A phenylalanine on a loop of the ChsH2 C-terminal OB-fold domain-containing protein from Eubacteriales is the landmark of this binding site. The starting nanobody surrounds its ring with side chains from the framework and from all three binding loops, the CDRs. All structures and binding effects described here are computed, and none is measured.

Target sequence: MTKVLKVELPFDLRTSYDNNIFFETAHNEKKFILPYCNSCNQYYWPAGFICQHCGSKDVEWREASGRGKLYSFVEGRFAFHPAIKEYLPIAICTVDLDEGPRVFGRLVNYDDIEKVPYDVPVNLVWLEDEAKGITITGWELEANTEDK

Starting nanobody: QVQLVESGGGSVQAGGSLRLSCAASGKFDFLIAMGWFRQAPGKEREGVAALFEVFGLLYYADSVKGRFTVSLDNAKNTVYLQMNSLKPEDTALYYCAAEVLTTRGGVPYLDPPYWGQGTQVTVSA

In silico complex, binder last:
């Protein structure tokens, strides 16, 4: 069962025609979905109506596991606008999903960014701003999930 | 290791337009966030606009909403600030700042971010 954290997101979420269904499904159903090509039998990202690998239009959204390996990360400590200052630090990561694609998200539930290891299992955590009606992806180290 | 070079500044009359550019070069995996800041003589530096491309997040200061537009050209690692309906109070030295995701093995935090040297914008009455 995917964890949901209630947060304040000091930005407005911008979506596109290609990815709005991802964010709507995340917020309304708490389901992690990815585009899947039925012609070359692989998940892909970013979203699109045409498979970026083979050009097929035979694509659909499929539920994905919310599991992967932490590839890279950085902790942002600078307020690009005064309104975000109270929410710092903010960590950004990339995750190699079990399904194949590499995706971005927030890294959450870590203690010291300098001690975070690469290539370790991570699990999806939904970051929900209930007042704004938006939900984005967070990722936490699997080792940190049991009693926190 | 990462350089930011601003361009496009100049002098215009009130009501005019300018387009600033900030080109990022060097070794990094991804451009995570970029922002435009400005500083008028004797004043503190203030944020103008910011873009968190990886999440599709966009931010504008209240004083520039509806007049300024920030955009990114990923192929050139260049962010733009289109400034329309310029006012004398927009006169300042304009800087860009960026956060990047460097290659693995580097320091996993940015404080301070990378900064450009600035480009002057002057708006006459």

Residues are numbered sequentially along each chain, without an antibody numbering scheme. The landmark is target Phe80. Around it, the binder's CDR2 reaches target Phe11 to Arg14, CDR3 follows the target strand around Val74, and CDR1 meets target Phe104. Each variant is built on and compared with the best design so far, called the reference.

## Variant 1: positions 30 and 55

Together, p.Phe30Tyr and p.Phe55Leu leave predicted affinity about the same. In CDR1, Tyr30 keeps target Phe104 and adds Thr94. In CDR2, Leu55 covers target Ile92, Gly105 and Arg106 as phenylalanine does. The swaps may each be neutral or may cancel, and neither is kept.

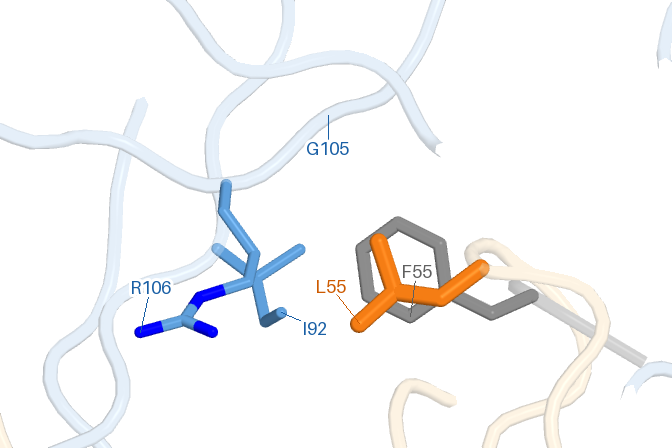
The p.Phe55Leu swap, with the old side chain in gray, the new one in orange, and target Ile92, Gly105 and Arg106 in blue. Here and below, any dashes link polar atoms that lie close in one sampled model; the text follows the consensus of the predictions, so the two can differ.

## Variant 2: positions 59 and 113

The predicted effect of p.Tyr59Arg with p.Pro113Ile is neutral, so the reference stays. In CDR2, Arg59 keeps target His81 but trades packing against Phe11 for a hydrogen bond to the Pro10 backbone. In CDR3, Ile113 reaches target Phe80 as well as Phe78, while binder Arg104 loses target Tyr71. Gains and losses plausibly balance.

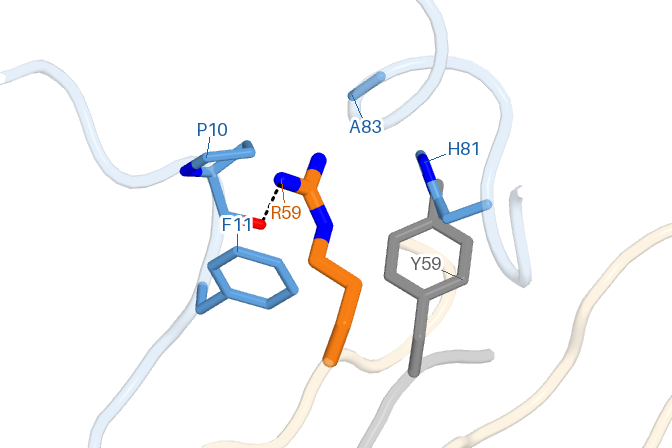
The p.Tyr59Arg swap beside target Pro10, Phe11 and His81.

## Variant 3: position 32

On its own, p.Ile32Leu makes no appreciable difference to predicted affinity and is set aside. Either isomer at this CDR1 position rests against target Ile92, suggesting that this hydrophobic contact tolerates different branching.

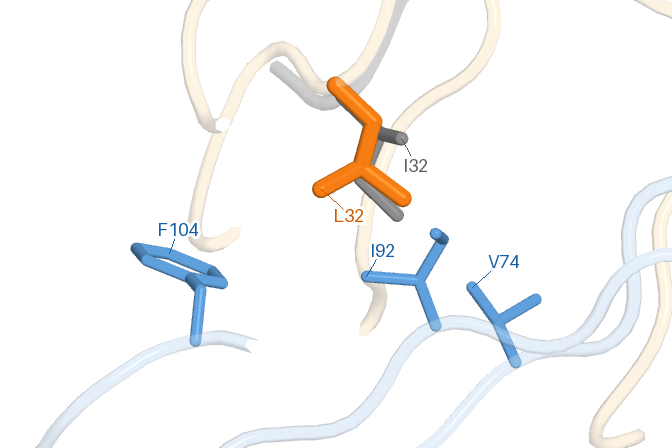
The p.Ile32Leu swap with target Val74, Ile92 and Phe104.

## Variant 4: positions 55 and 101

With p.Phe55Leu and p.Leu101Ile, predicted affinity decreases, and both are dropped. Binder Leu55 again keeps its partners. In CDR3, Leu101 spans target Ser72, Phe73 and Val74, whereas Ile101 reaches only Val74, and binder Arg104 loses target Tyr71 and Tyr118. Branching closer to the backbone may fit this strand poorly, though that swap is not tested alone.

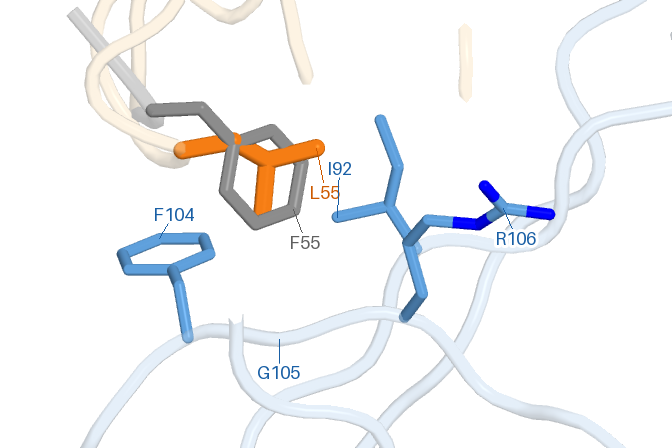
The p.Phe55Leu swap among target Ile92, Phe104, Gly105 and Arg106.

## Variant 5: positions 58 and 104

Combining p.Leu58Trp and p.Arg104Tyr is expected to reduce affinity sharply, so the reference stands. There, Leu58 in CDR2 lies against target Arg14, while Arg104 in CDR3 touches target Tyr71 and Tyr118 and forms a salt bridge with Asp119. The variant cannot be placed reliably on the target, leaving its contacts unknown. Lost charge pairing is a plausible cause, as is tryptophan's bulk.

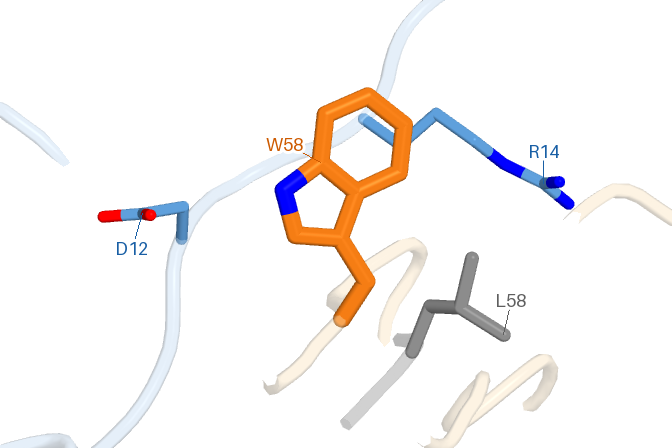
The p.Leu58Trp swap with target Asp12 and Arg14.

## Variant 6: positions 58 and 59

With p.Leu58Ile and p.Tyr59Trp, predicted affinity increases, and this becomes the reference. Binder Ile58 keeps target Arg14 and adds packing and a backbone hydrogen bond with Asp12. Binder Trp59 retains target Phe11 and His81, extends to Pro82 and hydrogen-bonds to His81. Isoleucine favors an extended backbone and tryptophan offers a broader ring, so either CDR2 swap could contribute.

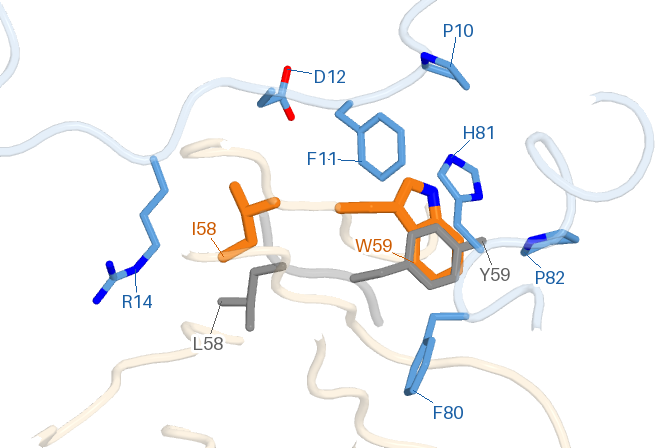
The p.Leu58Ile and p.Tyr59Trp swaps with target Phe11, Asp12, Arg14, His81 and Pro82.

## Variant 7: positions 110 and 113

For p.Leu110Phe with p.Pro113Val, the predicted effect is strongly negative, and neither CDR3 swap is kept. Phe110 reaches beyond target Val74 to Phe73 and Ile92, and Val113 stays on target Phe78. However, the binder shifts: its Phe37 leaves target Phe78, its Leu101 leaves target Val74, and its Trp59 loses the hydrogen bond. Making room for the larger ring may cost more than its new contacts return.

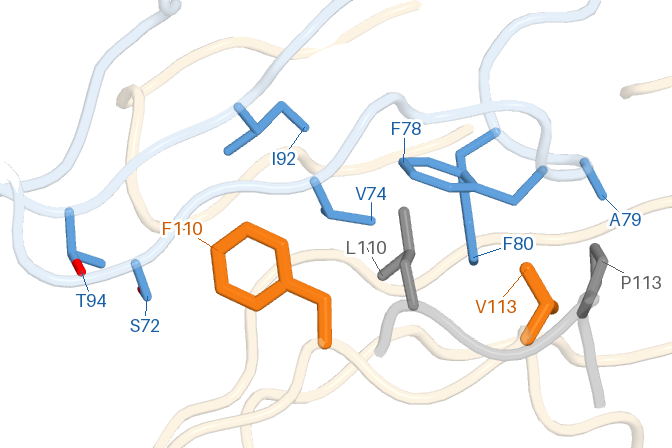
The p.Leu110Phe and p.Pro113Val swaps with target Val74, Phe78, Phe80 and Ile92.

## Variant 8: position 58

The single swap p.Ile58Thr is expected to reduce affinity, so isoleucine stays. Threonine preserves the backbone bond to target Asp12 but no longer packs against that residue, and binder Trp59 loses target Phe11. Both side chains branch near the backbone, which suggests that nonpolar bulk matters here beyond branching.

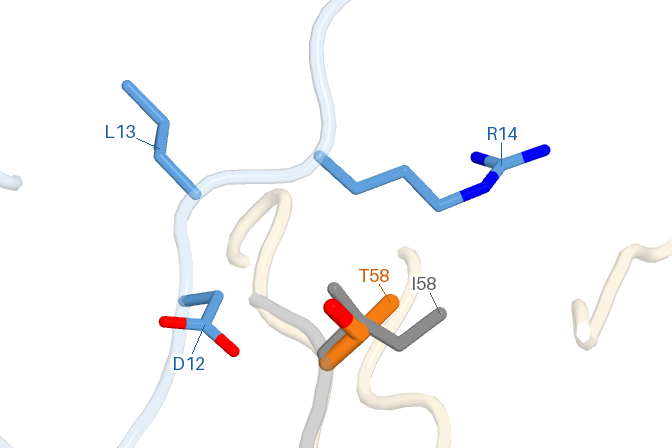
The p.Ile58Thr swap beside target Asp12, Leu13 and Arg14.

## Variant 9: positions 99 and 113

When p.Glu99Asp accompanies p.Pro113Ile, predicted affinity decreases steeply, and the reference is unchanged. In CDR3, Asp99 still touches target Phe80, while position 113 moves from target Phe78 to Phe80. Binder Phe37 and Ala50 lose target Phe78 and Phe80, respectively. Since Ile113 is tolerated in variant 2, the shorter acid or the combination may be what disturbs this aromatic cluster.

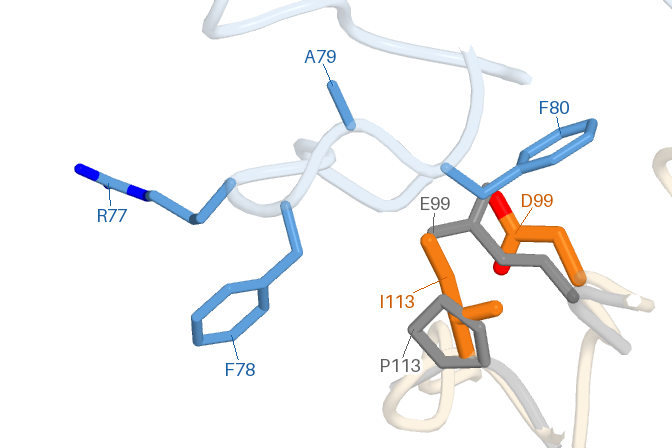
The p.Glu99Asp and p.Pro113Ile swaps with target Arg77, Phe78, Ala79 and Phe80.

## Variant 10: position 30

Tried alone, p.Phe30Tyr has a positive predicted effect and enters the reference. The ring stays against target Phe104 and, extended by a hydroxyl, also reaches Thr94, although binder Trp59 loses its hydrogen bond. The extra reach may explain the gain. In variant 1, the accompanying swap or the earlier CDR2 sequence could mask it.

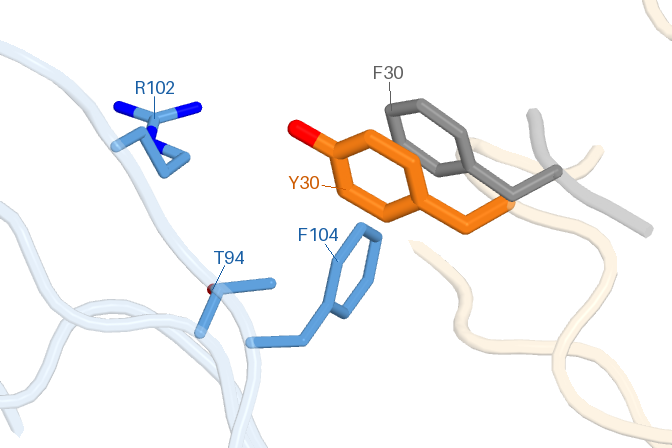
The p.Phe30Tyr swap with target Thr94, Arg102 and Phe104.

## Variant 11: position 113

The swap p.Pro113Asp is expected to reduce affinity greatly and is discarded. Proline sits against target Phe78, whereas aspartate finds no lasting partner. Binder Pro112 takes up that contact, and binder Asp111 loses target Arg77. A carboxylate is costly to strip of water and probably suits this aromatic surface poorly.

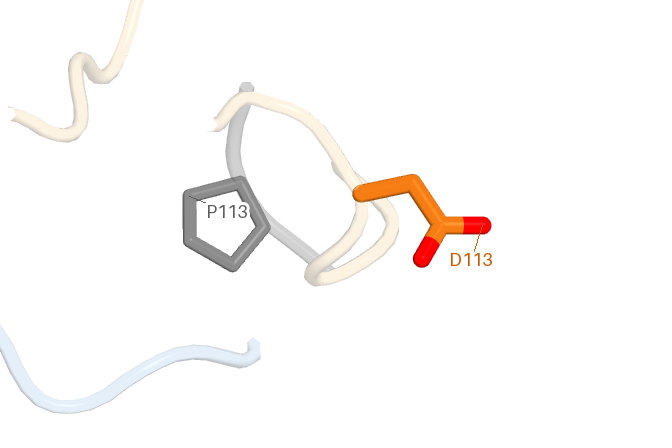
The p.Pro113Asp swap, with the old binder overlaid on the new pose and no target residue near enough to draw.

## Variant 12: positions 53 and 58

With p.Glu53Ile and p.Ile58Phe, predicted affinity holds level, and neither CDR2 swap is adopted. Glu53 only grazes target Arg14, and Ile53 makes no consistent contact. Phe58 keeps target Asp12 and Arg14 and adds Leu13, while binder Trp59 regains its hydrogen bond. The contacts do not explain why these additions bring no benefit.

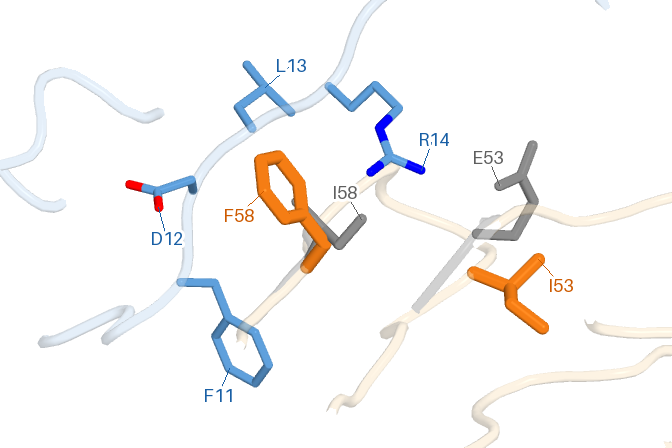
The p.Glu53Ile and p.Ile58Phe swaps with target Phe11, Asp12, Leu13 and Arg14.

## Variant 13: position 30

After p.Tyr30Met, predicted affinity decreases, so tyrosine remains. Methionine touches target Phe104 but misses Thr94, as the original phenylalanine does. A rigid ring with a hydroxyl tip seems to span this patch better than a flexible chain.

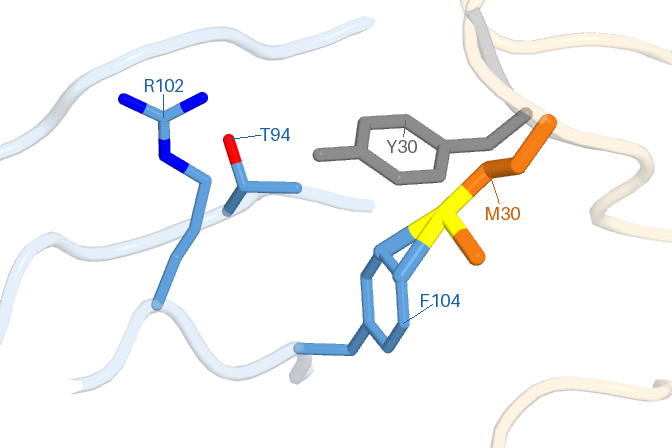
The p.Tyr30Met swap beside target Thr94, Arg102 and Phe104.

## Variant 14: positions 34 and 110

Pairing p.Met34Thr with p.Leu110Val is expected to enhance affinity, and both carry forward. Position 34 in CDR1 only brushes target Phe80 before and after, and position 110 in CDR3 keeps its backbone bond with target Glu75. Elsewhere, binder Leu57 gains target Ile134 and binder Trp59 recovers its bond to target His81, while contacts from binder Tyr30 to target Thr94 and binder Gly105 to target Tyr118 lapse. The smaller side chains may let the loops settle differently, but the contacts offer no clear explanation.

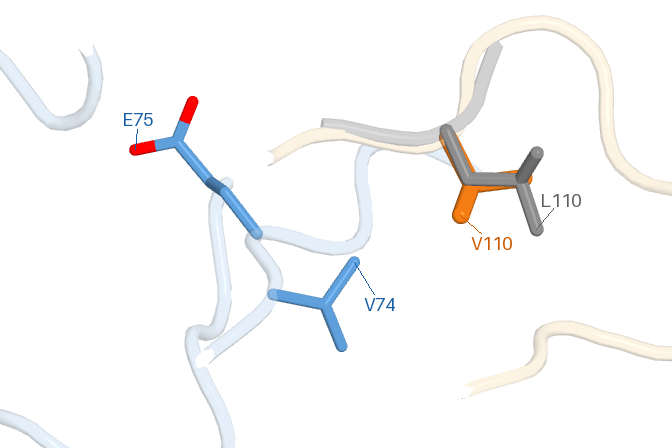
The p.Leu110Val swap next to target Val74 and Glu75.

## Variant 15: positions 57 and 97

The predicted effect of p.Leu57Ser with p.Ala97Trp is strongly negative, and both are rejected. In CDR2, Ser57 keeps target Phe11 but loses Ile134. In CDR3, Ala97 fits against target Phe80, while Trp97 has no stable target contact. The binder moves, and its Ala33 also loses Phe80. Tryptophan may overfill the space around that ring, though serine's reduced hydrophobic surface could contribute.

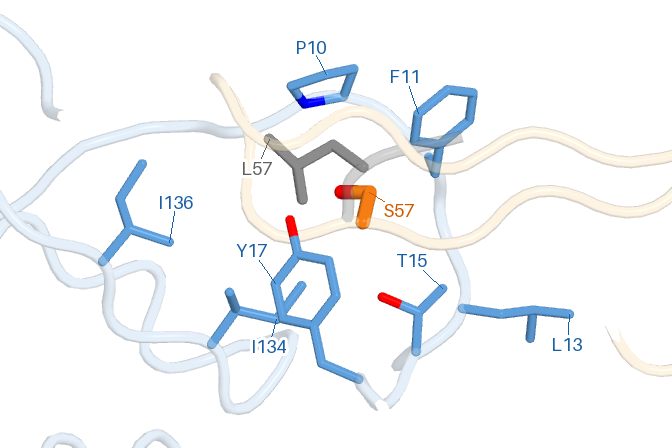
The p.Leu57Ser swap among target Phe11, Leu13, Ile134 and Ile136.

## Variant 16: positions 59 and 109

With p.Trp59Tyr and p.Tyr109Ser, predicted affinity decreases, leaving the reference in place. Binder Tyr59 still covers target Phe11, His81 and Pro82 but lacks the hydrogen bond. In CDR3, Tyr109 lies across target Glu75, Arg77 and Glu114, whereas serine only skims the surface. Either loss could account for the result.

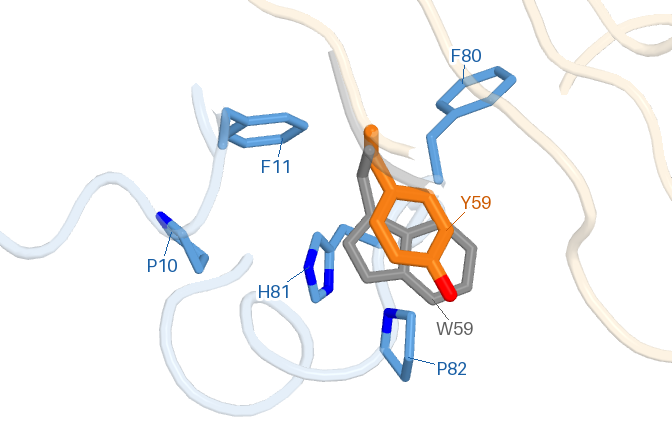
The p.Trp59Tyr swap with target Phe11, His81 and Pro82.

## What the predictions favor

The best design overall is variant 14, carrying p.Phe30Tyr, p.Met34Thr, p.Leu58Ile, p.Tyr59Trp and p.Leu110Val. Its predicted binding is far better than the starting nanobody's, and its interface is modelled with confidence.

Final sequence: QVQLVESGGGSVQAGGSLRLSCAASGKFDYLIATGWFRQAPGKEREGVAALFEVFGLIWYADSVKGRFTVSLDNAKNTVYLQMNSLKPEDTALYYCAAEVLTTRGGVPYVDPPYWGQGTQVTVSA

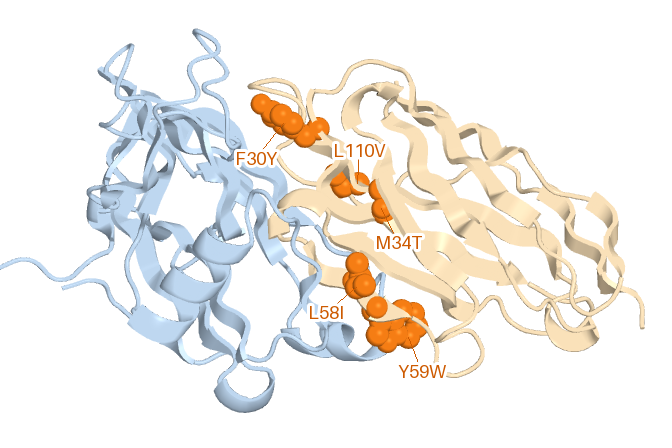
The final complex, with the target in pale blue, the binder in pale orange and side chains that differ from the start as orange spheres.

The predictions favor a snug, largely nonpolar cradle for target Phe78 and Phe80. The binder builds it from small Ala33, Ala50 and Ala97, aromatic Phe37 and Trp115, and Glu99 and Pro113. In CDR2, they favor hydrophobic residues at 55, 57 and 58, with Ile58 beside target Asp12 and Trp59 spanning target Phe11, His81 and Pro82. In CDR1, tyrosine at 30 is the preferred partner for target Phe104.

Along CDR3, the favored design keeps Leu101 on the target strand, Arg104 paired with target Asp119, and a broad Tyr109, with binder Pro108 and Val110 making backbone bonds to target Glu75. The compact Val110 and Thr34 are supported only as a pair.

Single swaps argue against aspartate at binder position 113, threonine at 58 and methionine at 30. Paired swaps suggest, less directly, avoiding large rings at 97 and 110, isoleucine at 101, shorter side chains at 57, 99 and 109, and loss of the charge at 104. Added local contacts are not favored when they come with a loosened grip on the target's aromatic loop.